# Design review: a minibinder for a bacterial cyclophilin-like domain

The target is a bacterial cyclophilin-like domain-containing protein.

Target sequence: MKIRLTMGEKVLTATLRDNETARDFVSLLPLTLTLEDYAATEKISDLPRRLSTKGAPAGTAAAAGDITYYAPWGNLALFHRDFRHSTGLVTLGKLDGGVEALREPGPLKVRIELAE

Starting binder sequence: GEEEEEPGEITEEELEEARKIAKKLEEYFKAGDAEAFEKLFDKRLFRDALEERGIDADFLVEDFFEALQEAESEEAREELAEDFRYAVSKIQ

Predicted complex (target, then binder):
């Protein structure tokens, strides 16, 4: 499954994993979110509802480019730097490229859609 | 006026107590004291504070308590303590 992230004039794509949490995320698309900086490693936004984490590992580490869900807060987190293992973090997929777009400080409005 | 109780509102004193509870829970993670963790985490005041901040208290109980029971080293417990502190950081 592929998704498209549109940020003004920039368009990125990402490849999602075939897991229940990622499928539940896809069921919310299309979305328009304002991503905000958190912890200098990621941009985050709340989602309109919590996702199922059935079958997910208890936690995971993140790498730059990872698209993840942080279950304790119910938010989407897009990493632009590596992040240590964290309980409650679920990997949804990974950007196909262009992670540099996430490293610019400040809020980032993004439209997320299923790309097929 | 209306004579209605405001459900779920937290006083400044209650919020300060919730922050103390979070700190103590972090200490229990480091010590590996799952019984003390579970008992203190279940306090209504603390759960109300989590819910007001948009933190899923039920998820924390299920996942973090299970992880604590499975932690086999001091390093694993310290990582859990950091993970917990991050998860509840919105209480501040």
């Amino acid at each position: 499954m592929k998704i498209r992230l549109t940020m003004g004039e920039k368009v990125l794509t990402a490849t999602l994993r075939d897991n229940e949490t990622a499928r539940d995320f896809v069921s919310l698309l299309p979305l328009t979110l304002t991503l905000e900086d958190y912890a200098a490693t990621e941009k985050i936004s709340d989602l309109p509802r919590r996702l199922s984490t059935k079958g997910a590992p208890a936690g995971t580490a993140a790498a730059a480019g990872d698209i993840t869900y942080y279950a304790p807060w119910g938010n989407l987190a897009l990493f632009h730097r590596d992040f240590r293992h964290s309980t409650g973090l679920v990997t949804l997929g990974k950007l196909d490229g262009g992670v540099e777009a996430l490293r610019e400080p400040g809020p980032l409005k993004v439209r997320i859609e299923l790309a097929e | 006026g209306e004579e209605e109780e405001e459900p779920g509102e937290i006083t400044e004193e209650e919020l300060e107590e919730a922050r103390k509870i979070a700190k103590k829970l972090e200490e229990y993670f480091k010590a590996g004291d799952a019984e003390a963790f579970e008992k203190l985490f279940d306090k209504r005041l603390f759960r109300d504070a989590l819910e007001e901040r948009g933190i899923d208290a039920d998820f924390l109980v299920e996942d973090f308590f299970e992880a604590l029971q499975e932690a086999e080293s001091e390093e694993a417990r310290e990582e859990l303590a950091e993970d917990f502190r991050y998860a509840v950081s919105k209480i501040q």

All structures and binding outcomes here are computed predictions, with no experiment behind them.

## L60Y

For this binder, L60Y is predicted to hinder binding severely. In the starting design, which serves as the first baseline, L60 sits in helix 4 and rests against P72 in a target loop. With tyrosine there, the model cannot place the binder on the target with confidence. Leucine offers a compact, nonpolar surface that suits a proline ring, and a longer, stiffer side chain with a hydroxyl tip may not fit the same space. The baseline keeps L60.

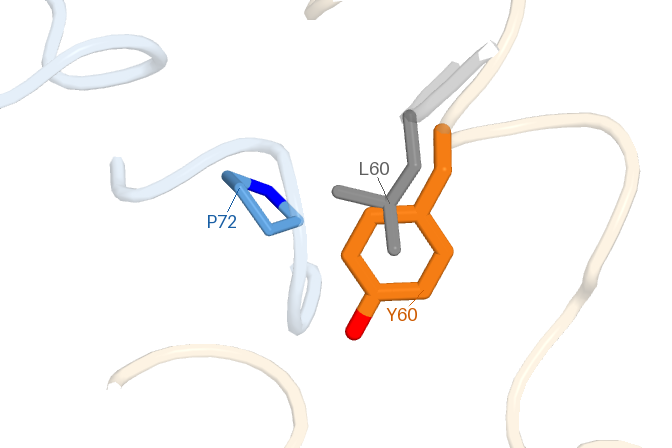
The L60Y swap beside target P72, with the old side chain in gray, the new one in orange and target residues in blue. The close-ups each come from a single predicted structure, whose polar contacts are dashed; the description keeps to bonds found in a majority of the models.

## L25A

In the model, L25A makes the binder stickier toward the target. Position 25 lies in the binder's helix 1, and neither leucine nor alanine has a lasting contact with the target, so the contacts do not explain the gain. A smaller side chain might let the binder's helices settle differently against one another, but that is conjecture. This candidate becomes the baseline, and A25 is carried forward.

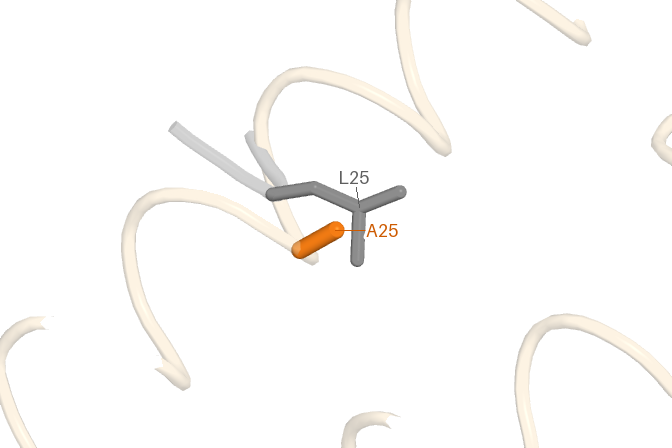
The L25A swap, with no target residue near enough to be drawn.

## A87L

After A87L, the binder is expected to show a large loss in affinity relative to the baseline. Binder A87, in helix 5, nestles against target P72 while its backbone forms a hydrogen bond with target W73. The leucine candidate has no reliable bound arrangement. A backbone hydrogen bond needs the helix to come close to the target, and alanine's methyl group allows that approach. Leucine probably holds the two surfaces apart. The swap is dropped.

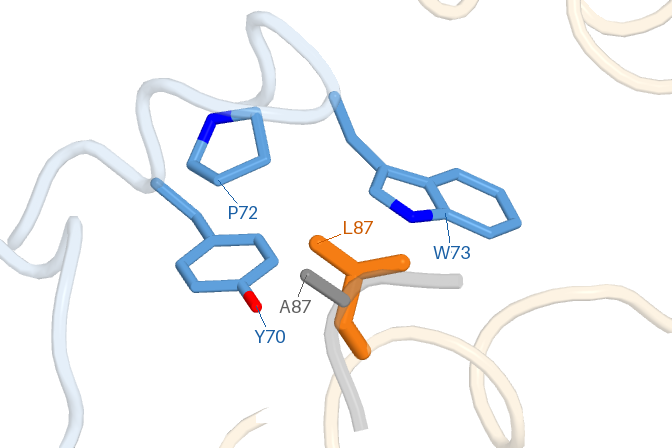
The A87L swap with target Y70, P72 and W73.

## F64Y

The predicted effect of F64Y on binding is unfavorable. F64, in the binder's helix 4, lies against target T87. Tyrosine keeps that contact and adds a hydrogen bond to the backbone of the same residue, yet the candidate falls behind the baseline. The contacts alone do not account for this. One possibility is that taking the hydroxyl out of water, and making room for it, costs more than the new bond repays. F64 stays.

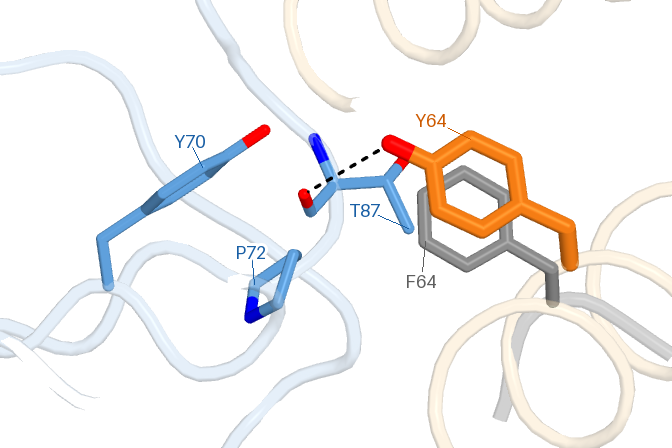
The F64Y swap with target Y70, P72 and T87.

## A87I

For this binder, A87I is predicted to be a major hindrance to binding. Alanine's contact with target P72 and its backbone bond to target W73 give way to a complex that cannot be modelled with confidence. Isoleucine is as nonpolar as leucine but branches closer to the backbone, and that different shape offers no rescue. The likely problem for both is volume, so the baseline retains alanine.

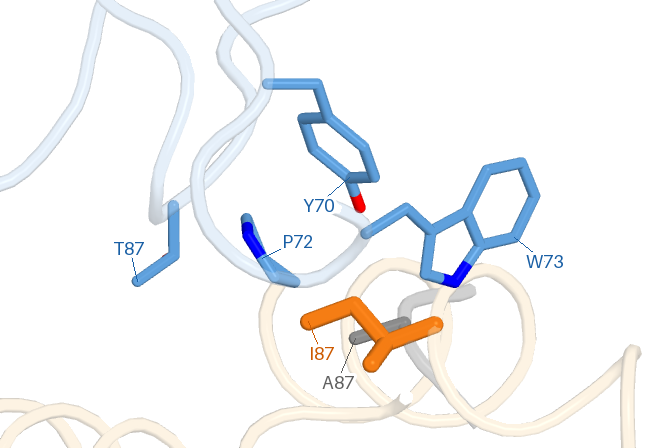
The A87I swap with target Y70, P72, W73 and T87.

## F64N

The F64N swap leaves the binder far less sticky toward the target in the prediction. The phenyl ring that covers target T87 is replaced by a short polar amide, and no dependable docking remains. Taken with the tyrosine candidate, this suggests that binder position 64 prefers a broad, wholly nonpolar side chain. Adding a polar group to the ring carries a cost, and trading the ring for a polar group carries a much larger one. The baseline is unchanged.

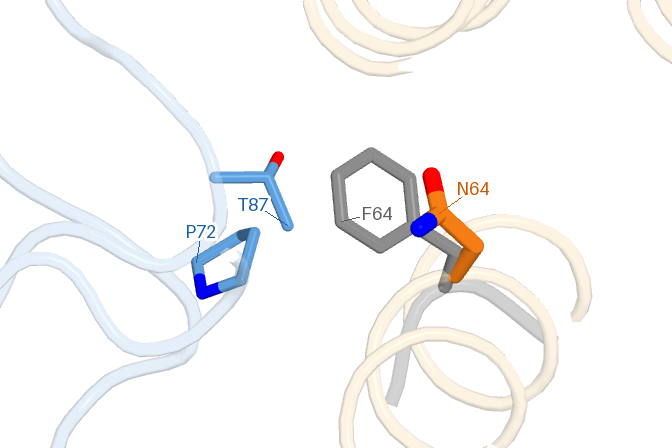
The F64N swap, laid onto the earlier design's pose, with target P72 and T87.

## D56G

With D56G, the binder is expected to lose much of its affinity relative to the baseline. D56 sits in a binder loop, where it leans on target R50, forms a salt bridge with it, and shares a backbone-to-backbone hydrogen bond with target P72. The glycine candidate finds no trustworthy position on the target. Glycine can still make backbone hydrogen bonds in principle, but it removes the negative charge and makes the loop more flexible. Either change could undo this attachment point, and D56 is retained.

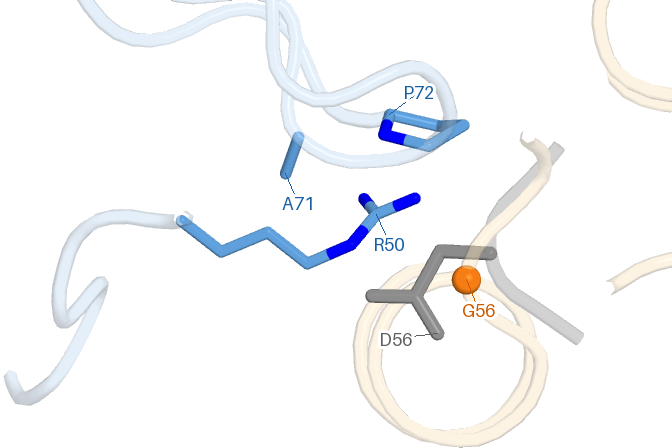
The D56G swap with target R50, A71 and P72.

## A87W

The computed effect of A87W is strongly unfavorable for binding. Tryptophan might seem a natural partner for target P72 and W73, since aromatic rings often stack with proline and with each other. However, it is far bulkier than the alanine that touches the proline and bonds to W73 through its backbone, and the model again yields no credible complex. Leucine, isoleucine and tryptophan all point to a space with room for little more than a methyl group. A87 remains.

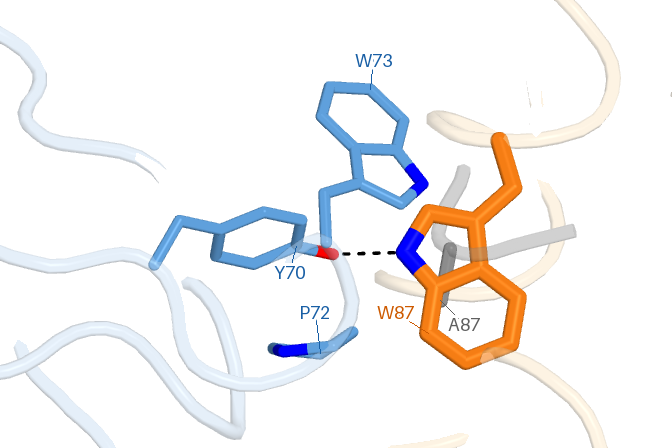
The A87W swap with target Y70, P72 and W73.

## D83Q

For this binder, D83Q is predicted to hinder binding greatly. Binder D83, in helix 5, is closely tied to a target loop. It forms a salt bridge with R84, touches S86 and T87, and hydrogen-bonds to both the side chain and the backbone of T87. With glutamine, the binder's placement becomes uncertain. Glutamine can form hydrogen bonds, but it is neutral and longer by a methylene group, so it probably matches neither the charge nor the spacing of this loop. The swap is not kept.

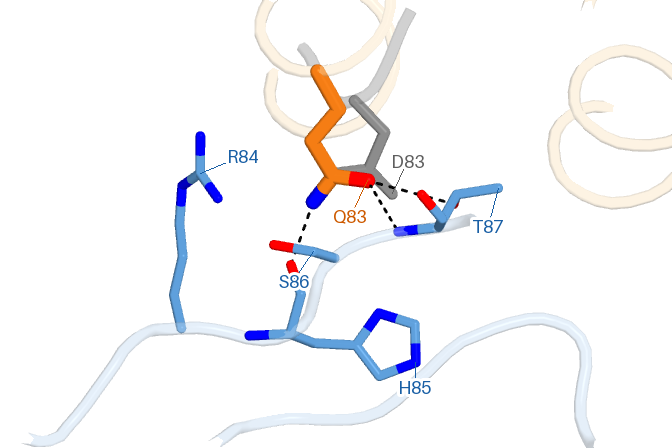
The D83Q swap with target R84, H85, S86 and T87.

## E79W

As modelled, E79W renders the binder less sticky toward the target. In the baseline, E79 of helix 5 makes no persistent target contact, whereas tryptophan reaches target R84 and H85. The added contact therefore does not explain the result. The swap removes a negative charge near the arginine, and the large ring may also disturb how that arginine pairs with the binder's other acidic residues. The baseline keeps E79.

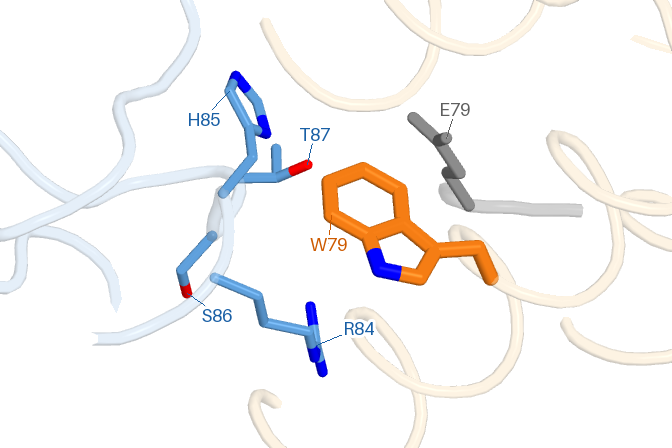
The E79W swap with target R84, H85, S86 and T87.

## D83L

Following D83L, the binder shows a steep predicted drop in affinity from the baseline. Leucine branches at the same point as aspartate, but its side chain can supply neither the salt bridge to target R84 nor the hydrogen bonds to target T87. The model settles on no convincing binding mode. Since both a polar and a nonpolar replacement fare so poorly, the short, charged carboxylate appears to be what this site needs. D83 stays in place.

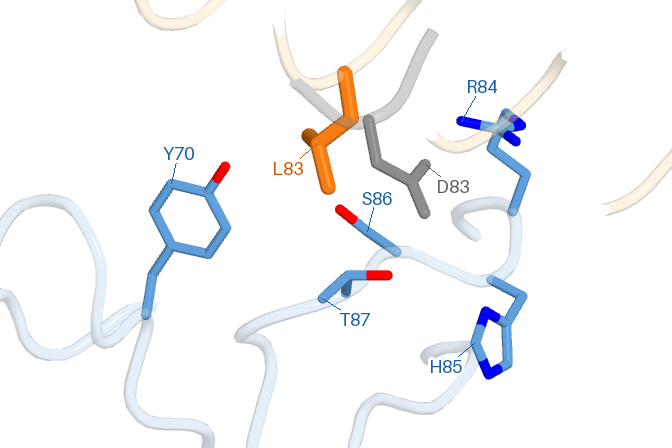
The D83L swap, laid onto the earlier design's pose, with target Y70, R84, H85, S86 and T87.

## E74A

The predicted effect of E74A on binding is about neutral. This position in the binder's helix 5 has no sustained contact with the target as either glutamate or alanine. Both residues suit a helix, and the charge seems to matter little at this distance from the interface. With no clear advantage to the swap, the baseline keeps E74.

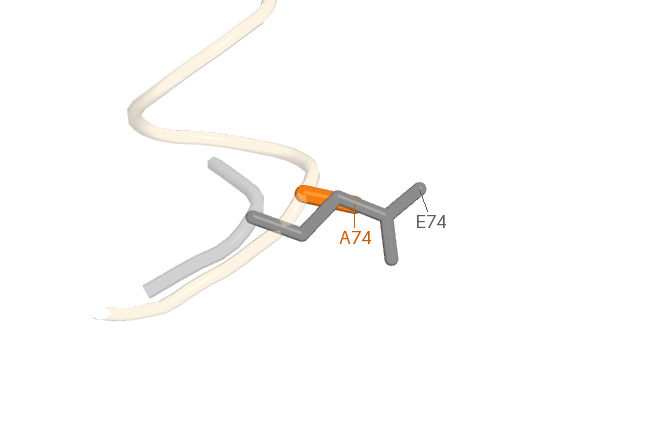
The E74A swap, with no target residue within drawing range.

## K90L

For this binder, K90L is expected to hinder binding badly. K90, near the end of helix 5, lies against target W73, and the leucine candidate cannot be docked with any certainty. Lysine can lay its long, flexible chain across a tryptophan ring while its charged tip stays in water or interacts with the aromatic face. Leucine is shorter, branched and uncharged, which may explain why a more hydrophobic residue does not suit this aromatic neighbor. K90 is retained.

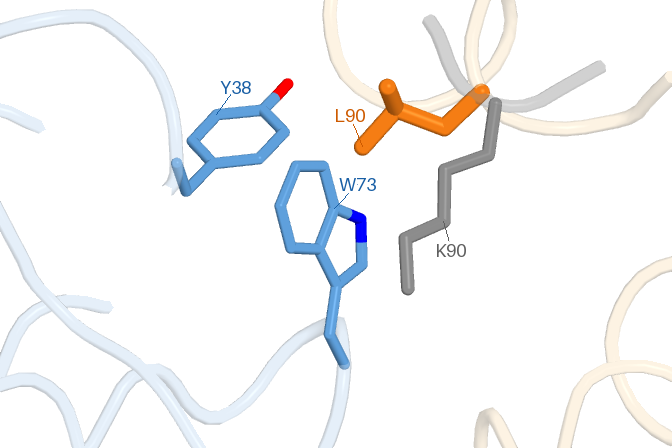
The K90L swap, laid onto the earlier design's pose, with target Y38 and W73.

## Y86K

In the prediction, Y86K makes the binder stickier toward the target. In the baseline, Y86 of the binder's helix 5 touches target Y38, Y70, W73 and F83. Lysine stays against Y38, Y70 and W73 but gives up F83. Elsewhere, binder D63 comes into contact with target A58, and binder E82 no longer packs against target R84.

A cluster of aromatic rings can be a good home for lysine, whose chain fits between them and whose positive charge is attracted to their faces. That chemistry is a plausible source of the gain, though the small shifts elsewhere may contribute. This candidate becomes the baseline, carrying A25 and K86.

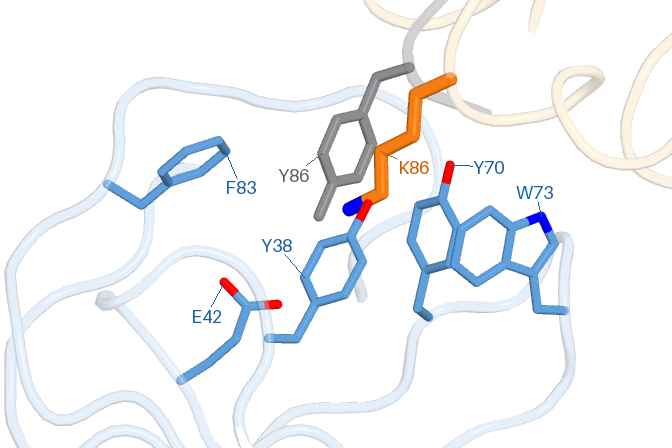
The Y86K swap with target Y38, E42, Y70, W73 and F83.

## F29L

After F29L, the binder is expected to show a gain in affinity over the baseline. Position 29 is in the binder's helix 1 and has no stable contact with the target before or after the swap, so the interface offers no direct explanation. As with L25A, a smaller nonpolar side chain may adjust the binder's own packing. L29 joins A25 and K86 in the new baseline.

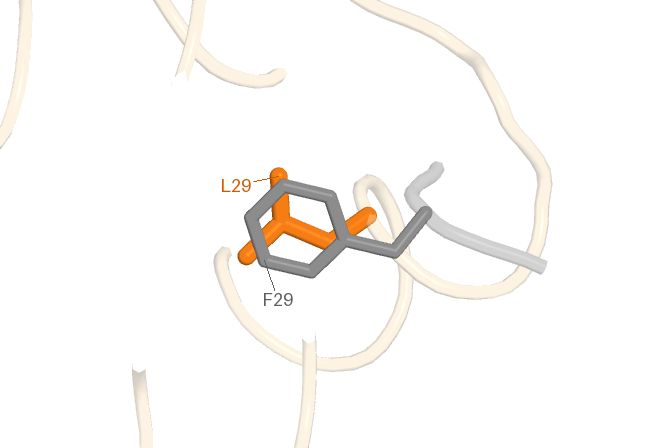
The F29L swap, with no target residue close enough to appear.

## D56Y

The modelled effect of D56Y is highly unfavorable for binding. Tyrosine holds no steady contact with the target, so the aspartate's packing and salt bridge with target R50 disappear along with its backbone bond to target P72. The binder also shifts on the target. Binder F59 leaves target T53, binder E82 loses its salt bridge to target R84, and binder D83 moves off target S86.

Glycine and tyrosine differ greatly in size, but both lack the negative charge. This suggests that the pairing with R50 helps position the binder as a whole. The swap is discarded.

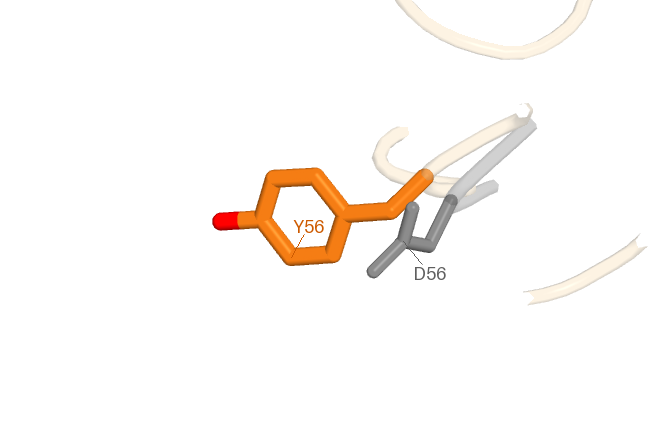
The D56Y swap, with the old binder laid onto the new pose and no target residue near enough to be drawn.

## The resulting design

The best design overall combines L25A, F29L and Y86K. It is predicted to bind far better than the starting design, and its interface is modelled with confidence.

Final binder sequence: GEEEEEPGEITEEELEEARKIAKKAEEYLKAGDAEAFEKLFDKRLFRDALEERGIDADFLVEDFFEALQEAESEEAREELAEDFRKAVSKIQ

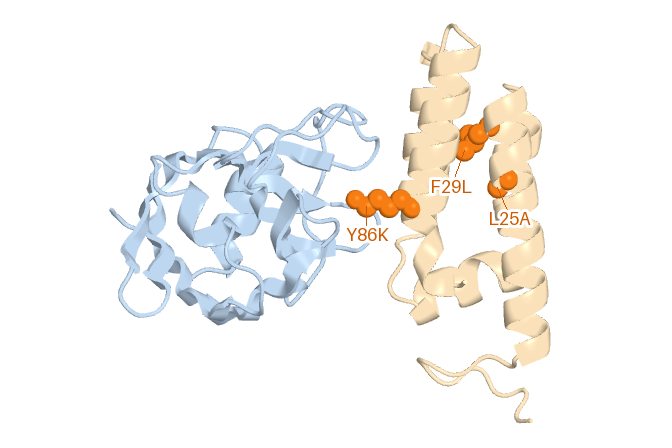
The whole final complex, with the target in pale blue, the binder in pale orange and the side chains that differ from the start as orange spheres.

## What this target wants from a binder

The predictions favor short acidic side chains facing the target's R50 and R84. Binder D56 pairs with R50 and bonds to the backbone of P72, while binder D83 pairs with R84 and hydrogen-bonds to target T87. Neither aspartate tolerates the neutral replacements tried. In the final model, binder E51 and E82 add salt bridges to R50 and R84 respectively, though neither is tested by a swap.

Around target P72 and T87, the predictions favor closely fitted nonpolar residues: leucine at binder position 60, phenylalanine at 64 and alanine at 87. The untested binder F59 extends this patch across target T53, A71, P72 and G88, and binder L80 also touches target T87. At the target's aromatic cluster, lysine is the preferred residue of those tried, with binder K86 against Y38, Y70 and W73 and binder K90 against W73.

The changes to avoid are extra bulk at binder positions 60 and 87, polar groups at 64, loss of either key aspartate, and leucine in place of K90. New contacts are no guarantee of a predicted gain, as F64Y and E79W show. The models also favor smaller nonpolar residues at binder positions 25 and 29, so positions that never touch the target are worth exploring too.